Substitutions in a minibinder against a chemoreceptor zinc-binding domain-containing protein

The target is a chemoreceptor zinc-binding domain-containing protein from Methylococcaceae.

Target sequence: MISFSNYMVQHVLYINGIQKCLKQHTEFNHKKPTECAFGKMFYADIKPKLDAFPKNKQDVIHELEQTHTAFHNAALRISHDNPDIEAAKQDAWLYSSKLINLLNGLEKM

Starting binder sequence: SERAKRLAEAKKERKQLKEVIGYFTEKIAEDRAKLKKARKNGSSKAKIKQITSLLNAHLDGRARSKRNLKATKAEIKRLQ

Computed backbone of the complex, before any changes:
Amino acid sequence: MISFSNYMVQHVLYINGIQKCLKQHTEFNHKKPTECAFGKMFYADIKPKLDAFPKNKQDVIHELEQTHTAFHNAALRISHDNPDIEAAKQDAWLYSSKLINLLNGLEKM
Amino acid sequence: SERAKRLAEAKKERKQLKEVIGYFTEKIAEDRAKLKKARKNGSSKAKIKQITSLLNAHLDGRARSKRNLKATKAEIKRLQ
């Protein structure tokens, strides 16, 4: 049985890493969606076995993948040399909120 | 040794879970403040439902993390 609890942990740790760099006025080493801890586990353990999940769960997992990618795309724009950094942060936090909701929903399924 | 590896992994998990619980605790406080403000400002029913849904997601995440932390602490005690 695949547990989504560690996906939640790894996502939160990634966000905290961004926030630490913002507080310290340093640049965060952004990862591609496939390269972060969340992504490494997802593409190794979940994506290849997608067809084994119930159909309704497959749909939520598809949305999870899309939301995780969108989070990374928005987070990539979080840089101190970006004049729109506040908009980038707001976008990334919105996608993070959606990701958290999807993960909680998956744990209940 | 296998026991030493499992102990190190459990201690790492304990640290990560404490960090996650702290994150959710902060988000819960933020959500409650947003909800209070939305009610004072007469925000739409849809807006209040959105904030409440997010608050419940963070509460669920924290509760699960606290249960996992308790289990991890018990595992560390067993391995020491």

All structures are predictions and all outcomes are computed interface scores, with none confirmed by experiment.

The first mutant carries p.Arg64Tyr, in the binder's second helix, and is predicted to bind far more weakly than the starting design. Arg64 rests against the target's Glu107, and the tyrosine keeps that contact while also reaching the target's Asn104. Touching more of the target is evidently not enough: a flexible, positive side chain probably suits the neighboring glutamate better than a neutral ring does. The starting sequence remains the working design.

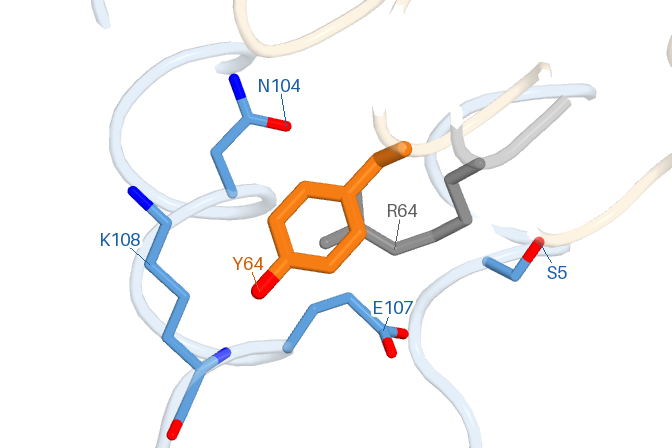
The p.Arg64Tyr substitution near the target's Asn104 and Glu107, with the old side chain in gray, the new one in orange and target residues in blue. The close-ups each come from a single predicted structure, whose polar contacts are dashed; the text counts only contacts that most of the models share.

In the first helix, p.Val20Leu is far inferior by the score. Val20 sits against the target's Val9 and Val12, whereas the leucine mutant cannot be placed on the target with confidence. Leucine is also hydrophobic, but it is longer and branches differently, so the patch may have little room to spare. The working design keeps valine.

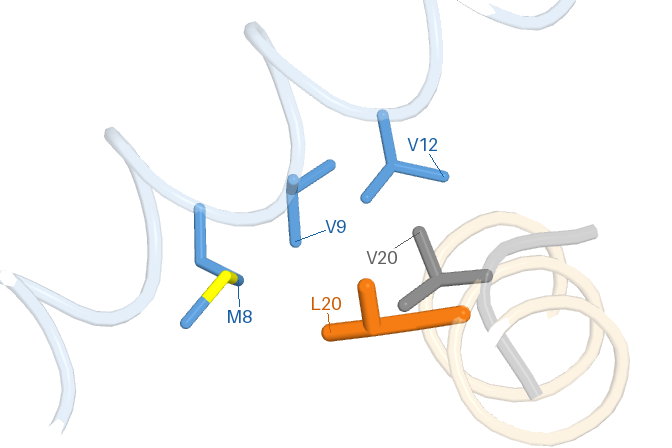
The p.Val20Leu substitution with the target's Met8, Val9 and Val12.

At the same position, p.Val20Glu is predicted to bind much more weakly and is set aside. Again there is no reliable model of the complex from which to read new contacts. A likely explanation is that a carboxylate pressed against the target's Val9 and Val12 would give up water without finding a polar partner.

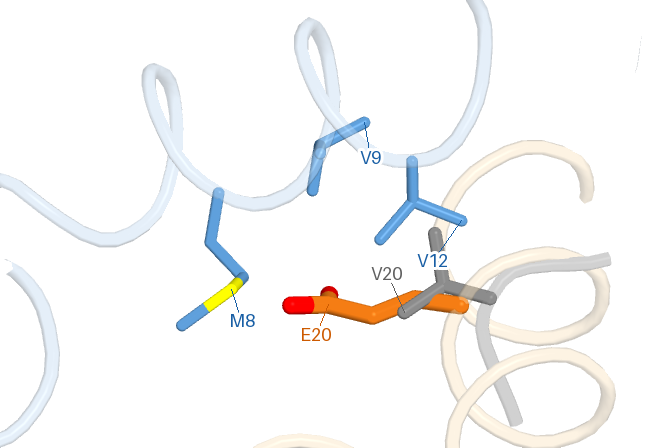
The target's Met8, Val9 and Val12 around p.Val20Glu.

One turn along the first helix, p.Phe24Arg scores as far inferior to the working design. Phe24 lies against a nonpolar cluster formed by the target's Met8, Val12 and Ile100. Of these, arginine keeps only Met8, and it forms a hydrogen bond to the target's Asn104, against which the binder's Ala57 now also packs. These gains apparently do not pay for bringing a charge to a hydrophobic surface, and phenylalanine stays.

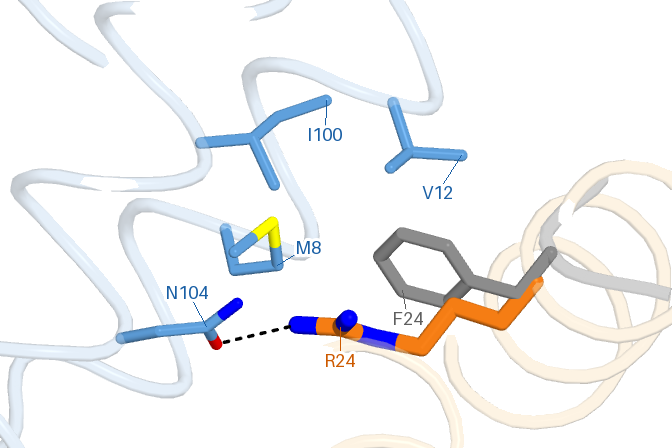
The p.Phe24Arg substitution with the target's Met8, Val12, Ile100 and Asn104.

With p.Glu19His, also in the first helix, predicted binding is much weaker. Glu19 lies along the target's Leu13 and Asn16 and forms a hydrogen bond with the latter. The histidine mutant has no dependable placement on the target, so its contacts offer no explanation, though a largely neutral ring may be a poor substitute for a flexible acid. The substitution is dropped.

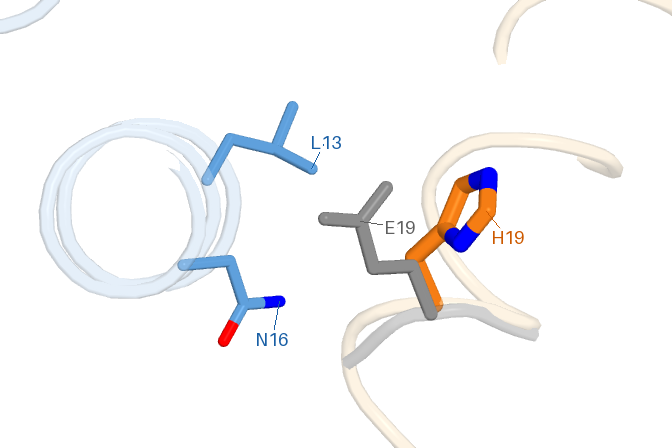
The p.Glu19His substitution beside the target's Leu13 and Asn16.

In the second helix, p.Leu54Ala is predicted to bind far more tightly and becomes the working design. Both leucine and alanine only graze the target's Ser97, so this position's own contacts do not explain the result. The differences appear nearby, where the binder's Gln50 now meets the target's Leu94 and the binder's Ala57 meets the target's Asn101. Removing bulk may let this stretch of helix settle more snugly against the target, and alanine is itself well suited to a helix.

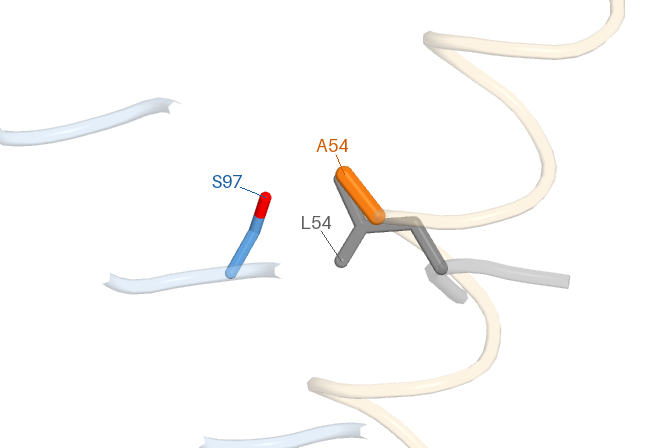
The p.Leu54Ala substitution next to the target's Ser97.

On this Ala54 background, p.Phe24Ser leaves the score about the same. Serine gives up the ring's packing against the target's Met8, Val12 and Ile100 and merely brushes Met8. Elsewhere, the binder's Asn68 gains a hydrogen bond to the target's Ser5, while the target's Asn16 loses its hydrogen bond with the binder's Glu19 and its packing with the binder's Tyr23. The ring therefore seems less essential than its contacts suggest, at least in this background. The working design retains Phe24.

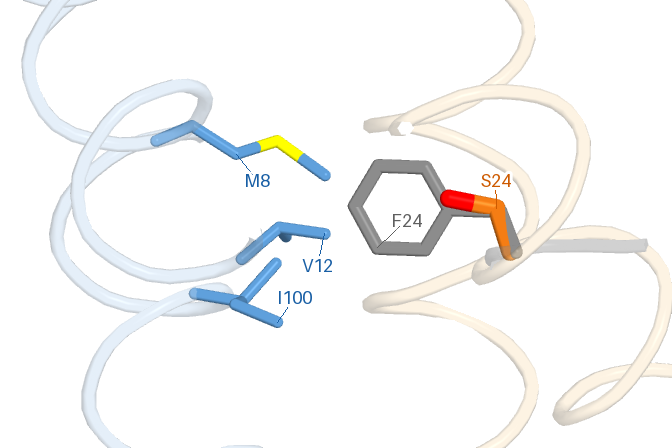
The p.Phe24Ser substitution facing the target's Met8, Val12 and Ile100.

The p.Phe24Leu mutant is likewise level with the working design by the score, and is not adopted. Although hydrophobic, leucine does not reproduce the ring's packing and only skims the target's Ile100. The binder's Arg64 gains a hydrogen bond to the backbone of the target's Asn104, and the binder's Glu19 loses its bond to the target's Asn16. Tolerance of both serine and leucine suggests that arginine's problem is its charge or length, although arginine is tested only without Ala54.

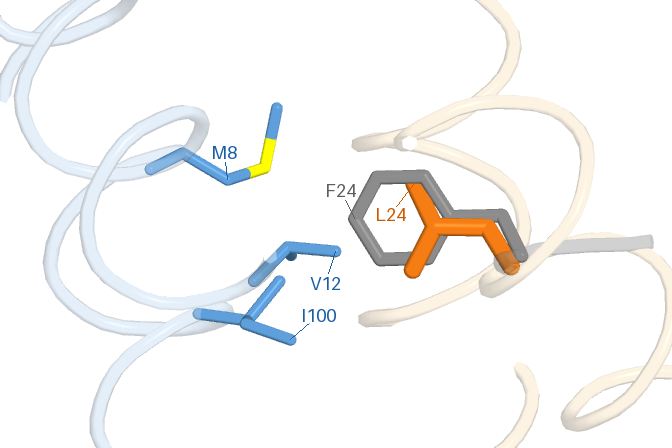
The target's Met8, Val12 and Ile100 around p.Phe24Leu.

Next door in the first helix, p.Tyr23Leu is predicted to bind about as tightly as the working design. Tyr23 contacts the target's Val12, Ile15 and Asn16, and leucine holds on to Val12 and Asn16 but loses Ile15. Meanwhile the binder's Glu26 gains a salt bridge with the target's Lys23. The remaining packing may be sufficient, or the new ion pair may offset the loss. Tyrosine is kept.

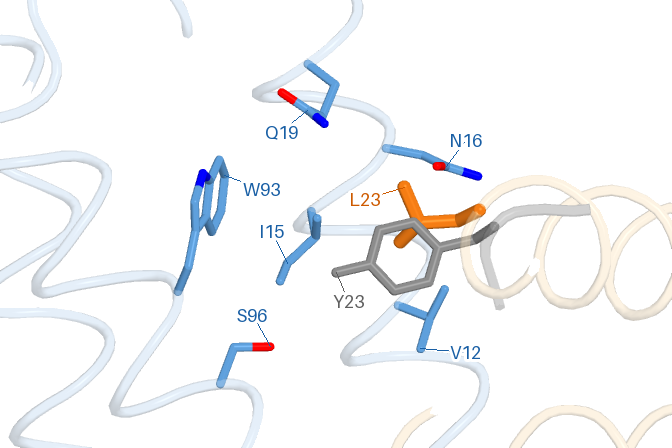
The p.Tyr23Leu substitution with the target's Val12, Ile15, Asn16, Gln19 and Trp93.

The p.Glu19Asp substitution makes no appreciable difference to the score. Aspartate has the same charge but is one carbon shorter, so glutamate's packing against the target's Leu13 and hydrogen bond to its Asn16 fade to glancing contacts. The binder's Tyr23 also stops packing against Asn16, while its Asn68 gains a hydrogen bond to the target's Ser5. Set beside the histidine result, this hints that an acidic side chain matters more here than those particular contacts. Glu19 stays.

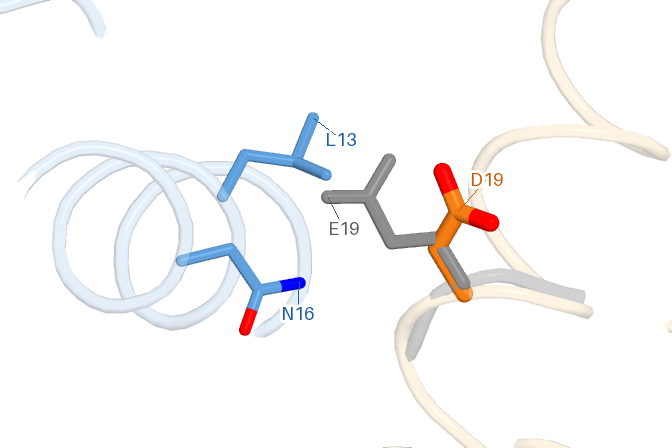
The p.Glu19Asp substitution alongside the target's Leu13 and Asn16.

In the second helix, p.Gln50Glu leaves predicted binding essentially unchanged and is not carried forward. Glutamine and glutamate have nearly the same shape, and each leans on the target's Leu94. That contact probably relies on their shared carbon chain, with little regard for whether the tip is an amide or an acid.

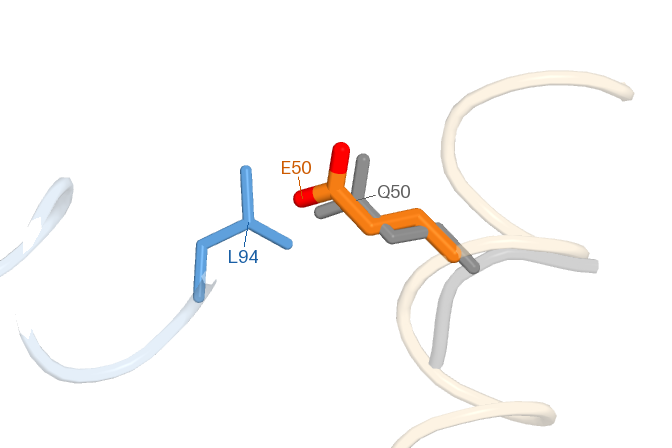
The p.Gln50Glu substitution beside the target's Leu94.

Further along that helix, p.Asp60Val is superior by the score and joins Ala54 in the working design. Asp60 lies against the target's Asn104 and forms a salt bridge with its Lys108; valine keeps the packing and gives up the bridge. New contacts appear on the binder's first helix: Glu19 forms a salt bridge with the target's Lys20, Tyr23 a hydrogen bond with the target's Trp93, and Glu26 a hydrogen bond with the target's Gln19. Valine costs less to remove from water than aspartate, and it may allow a small shift that benefits the other helix. A salt bridge in a model is thus not always worth preserving.

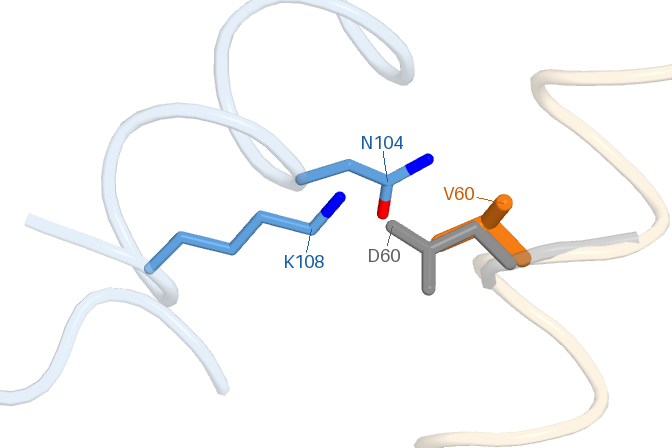
The p.Asp60Val substitution with the target's Asn104 and Lys108.

Against this updated working design, p.Arg64Lys is about equal by the score. Lysine rests against the target's Glu107 as arginine does, and also forms a salt bridge with it, to no clear advantage. Together with the tyrosine result, this suggests that the position prefers a long, positive side chain and that either one will serve. Arginine remains.

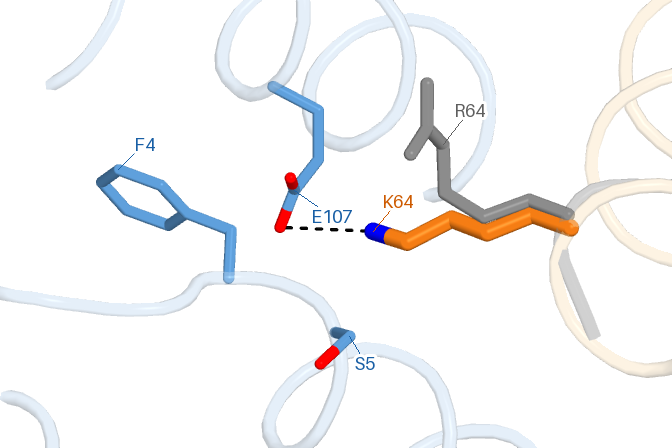
The p.Arg64Lys substitution near the target's Phe4, Ser5 and Glu107.

Tried with Ala54 and Val60 in place, p.Glu19His is predicted to bind far more weakly and is discarded. Glu19 now packs against the target's Leu13, forms a hydrogen bond with its Asn16 and pairs with its Lys20. Histidine hardly reaches Leu13 and Asn16 and makes no salt bridge. The losses spread along the binder's helix, as Tyr23 loses its hydrogen bond to the target's Trp93, and Glu26 and Lys27 lose theirs to the target's Gln19. The acid may help hold this whole polar stretch in position.

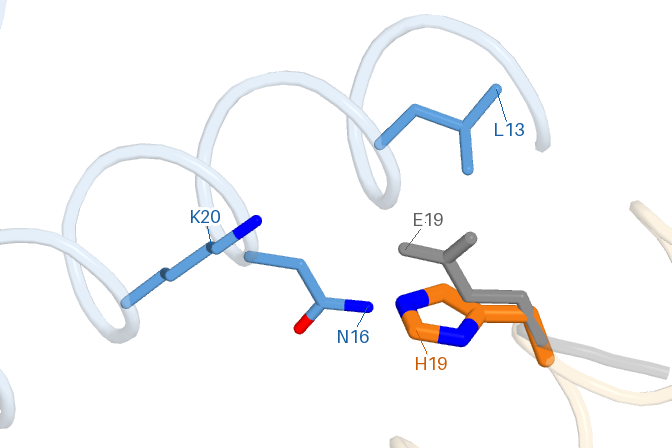
The target's Leu13, Asn16 and Lys20 around p.Glu19His.

The p.Glu19Met mutant is inferior by the score, so glutamate is retained. Methionine preserves the packing against the target's Leu13 but neither polar link to its Asn16 and Lys20. On the binder, Tyr23 loses its packing with the target's Asn16 and its hydrogen bond to the target's Trp93, and Glu26 loses its bond to the target's Gln19, although Arg64 gains one to the target's Asn104. Keeping the Leu13 contact may be why methionine costs less than histidine, but it does not appear to replace the negative charge.

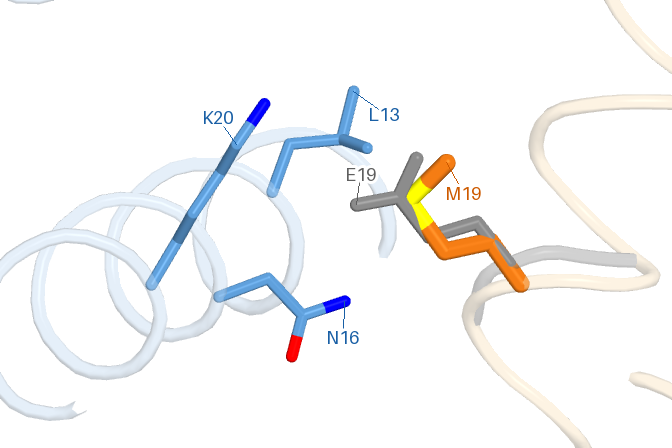
The p.Glu19Met substitution with the target's Leu13, Asn16 and Lys20.

Repeated in the presence of Val60, p.Phe24Leu is predicted to bind about as well as the working design. The ring's packing against the target's Met8, Val12 and Ile100 dwindles to light touches. Other binder residues may compensate: Gln16 gains a hydrogen bond to the target's Gln10, Val20 reaches the target's Met8, and Tyr23 settles against the target's Gln19. Phe24 is left in place.

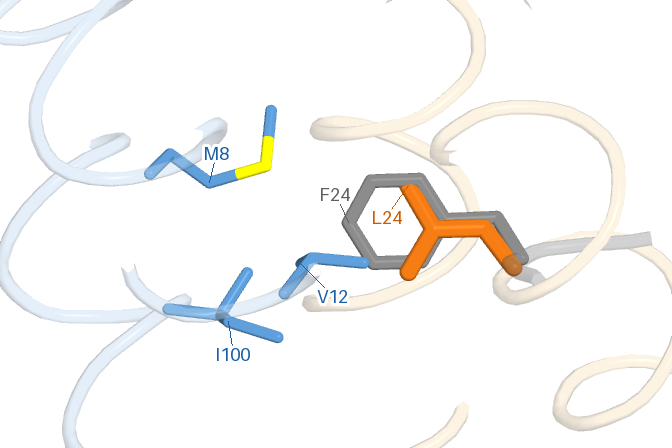
The p.Phe24Leu substitution opposite the target's Met8, Val12 and Ile100.

The best design overall carries p.Leu54Ala and p.Asp60Val. It is predicted to bind far more tightly than the starting design, and its interface is modelled with confidence.

Final binder sequence: SERAKRLAEAKKERKQLKEVIGYFTEKIAEDRAKLKKARKNGSSKAKIKQITSALNAHLVGRARSKRNLKATKAEIKRLQ

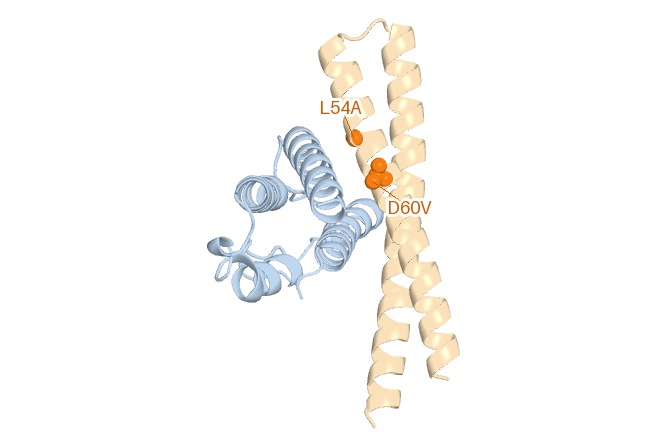
The whole final complex, with the target in pale blue, the binder in pale orange and the substituted side chains, Ala54 and Val60, as orange spheres.

Against this target, the predictions favor a first helix that covers the target's hydrophobic Met8, Val9, Val12, Leu13 and Ile15, using binder positions 16, 19, 20, 23 and 24. Position 20 appears to need a compact nonpolar side chain such as valine, with leucine and glutamate both strongly disfavored. Position 19 does best with an acid, near the target's Asn16 and Lys20, and histidine and methionine are to be avoided there. The aromatic positions are more forgiving in the backgrounds tested: 23 accepts leucine, and 24 accepts leucine or serine, though arginine fares badly. The binder's Glu26 and Lys27 extend the interface to the target's Gln19, Lys23 and Trp93.

On the second helix, the predictions favor small side chains facing the target's Ser97, Ile100, Asn101 and Asn104. That means alanine over leucine at binder position 54 and valine over aspartate at 60, with Ala57 packing between them. Position 50 can meet the target's Leu94 with either glutamine or glutamate. Position 64, beside the target's Glu107, is best given arginine or lysine, and tyrosine should be avoided.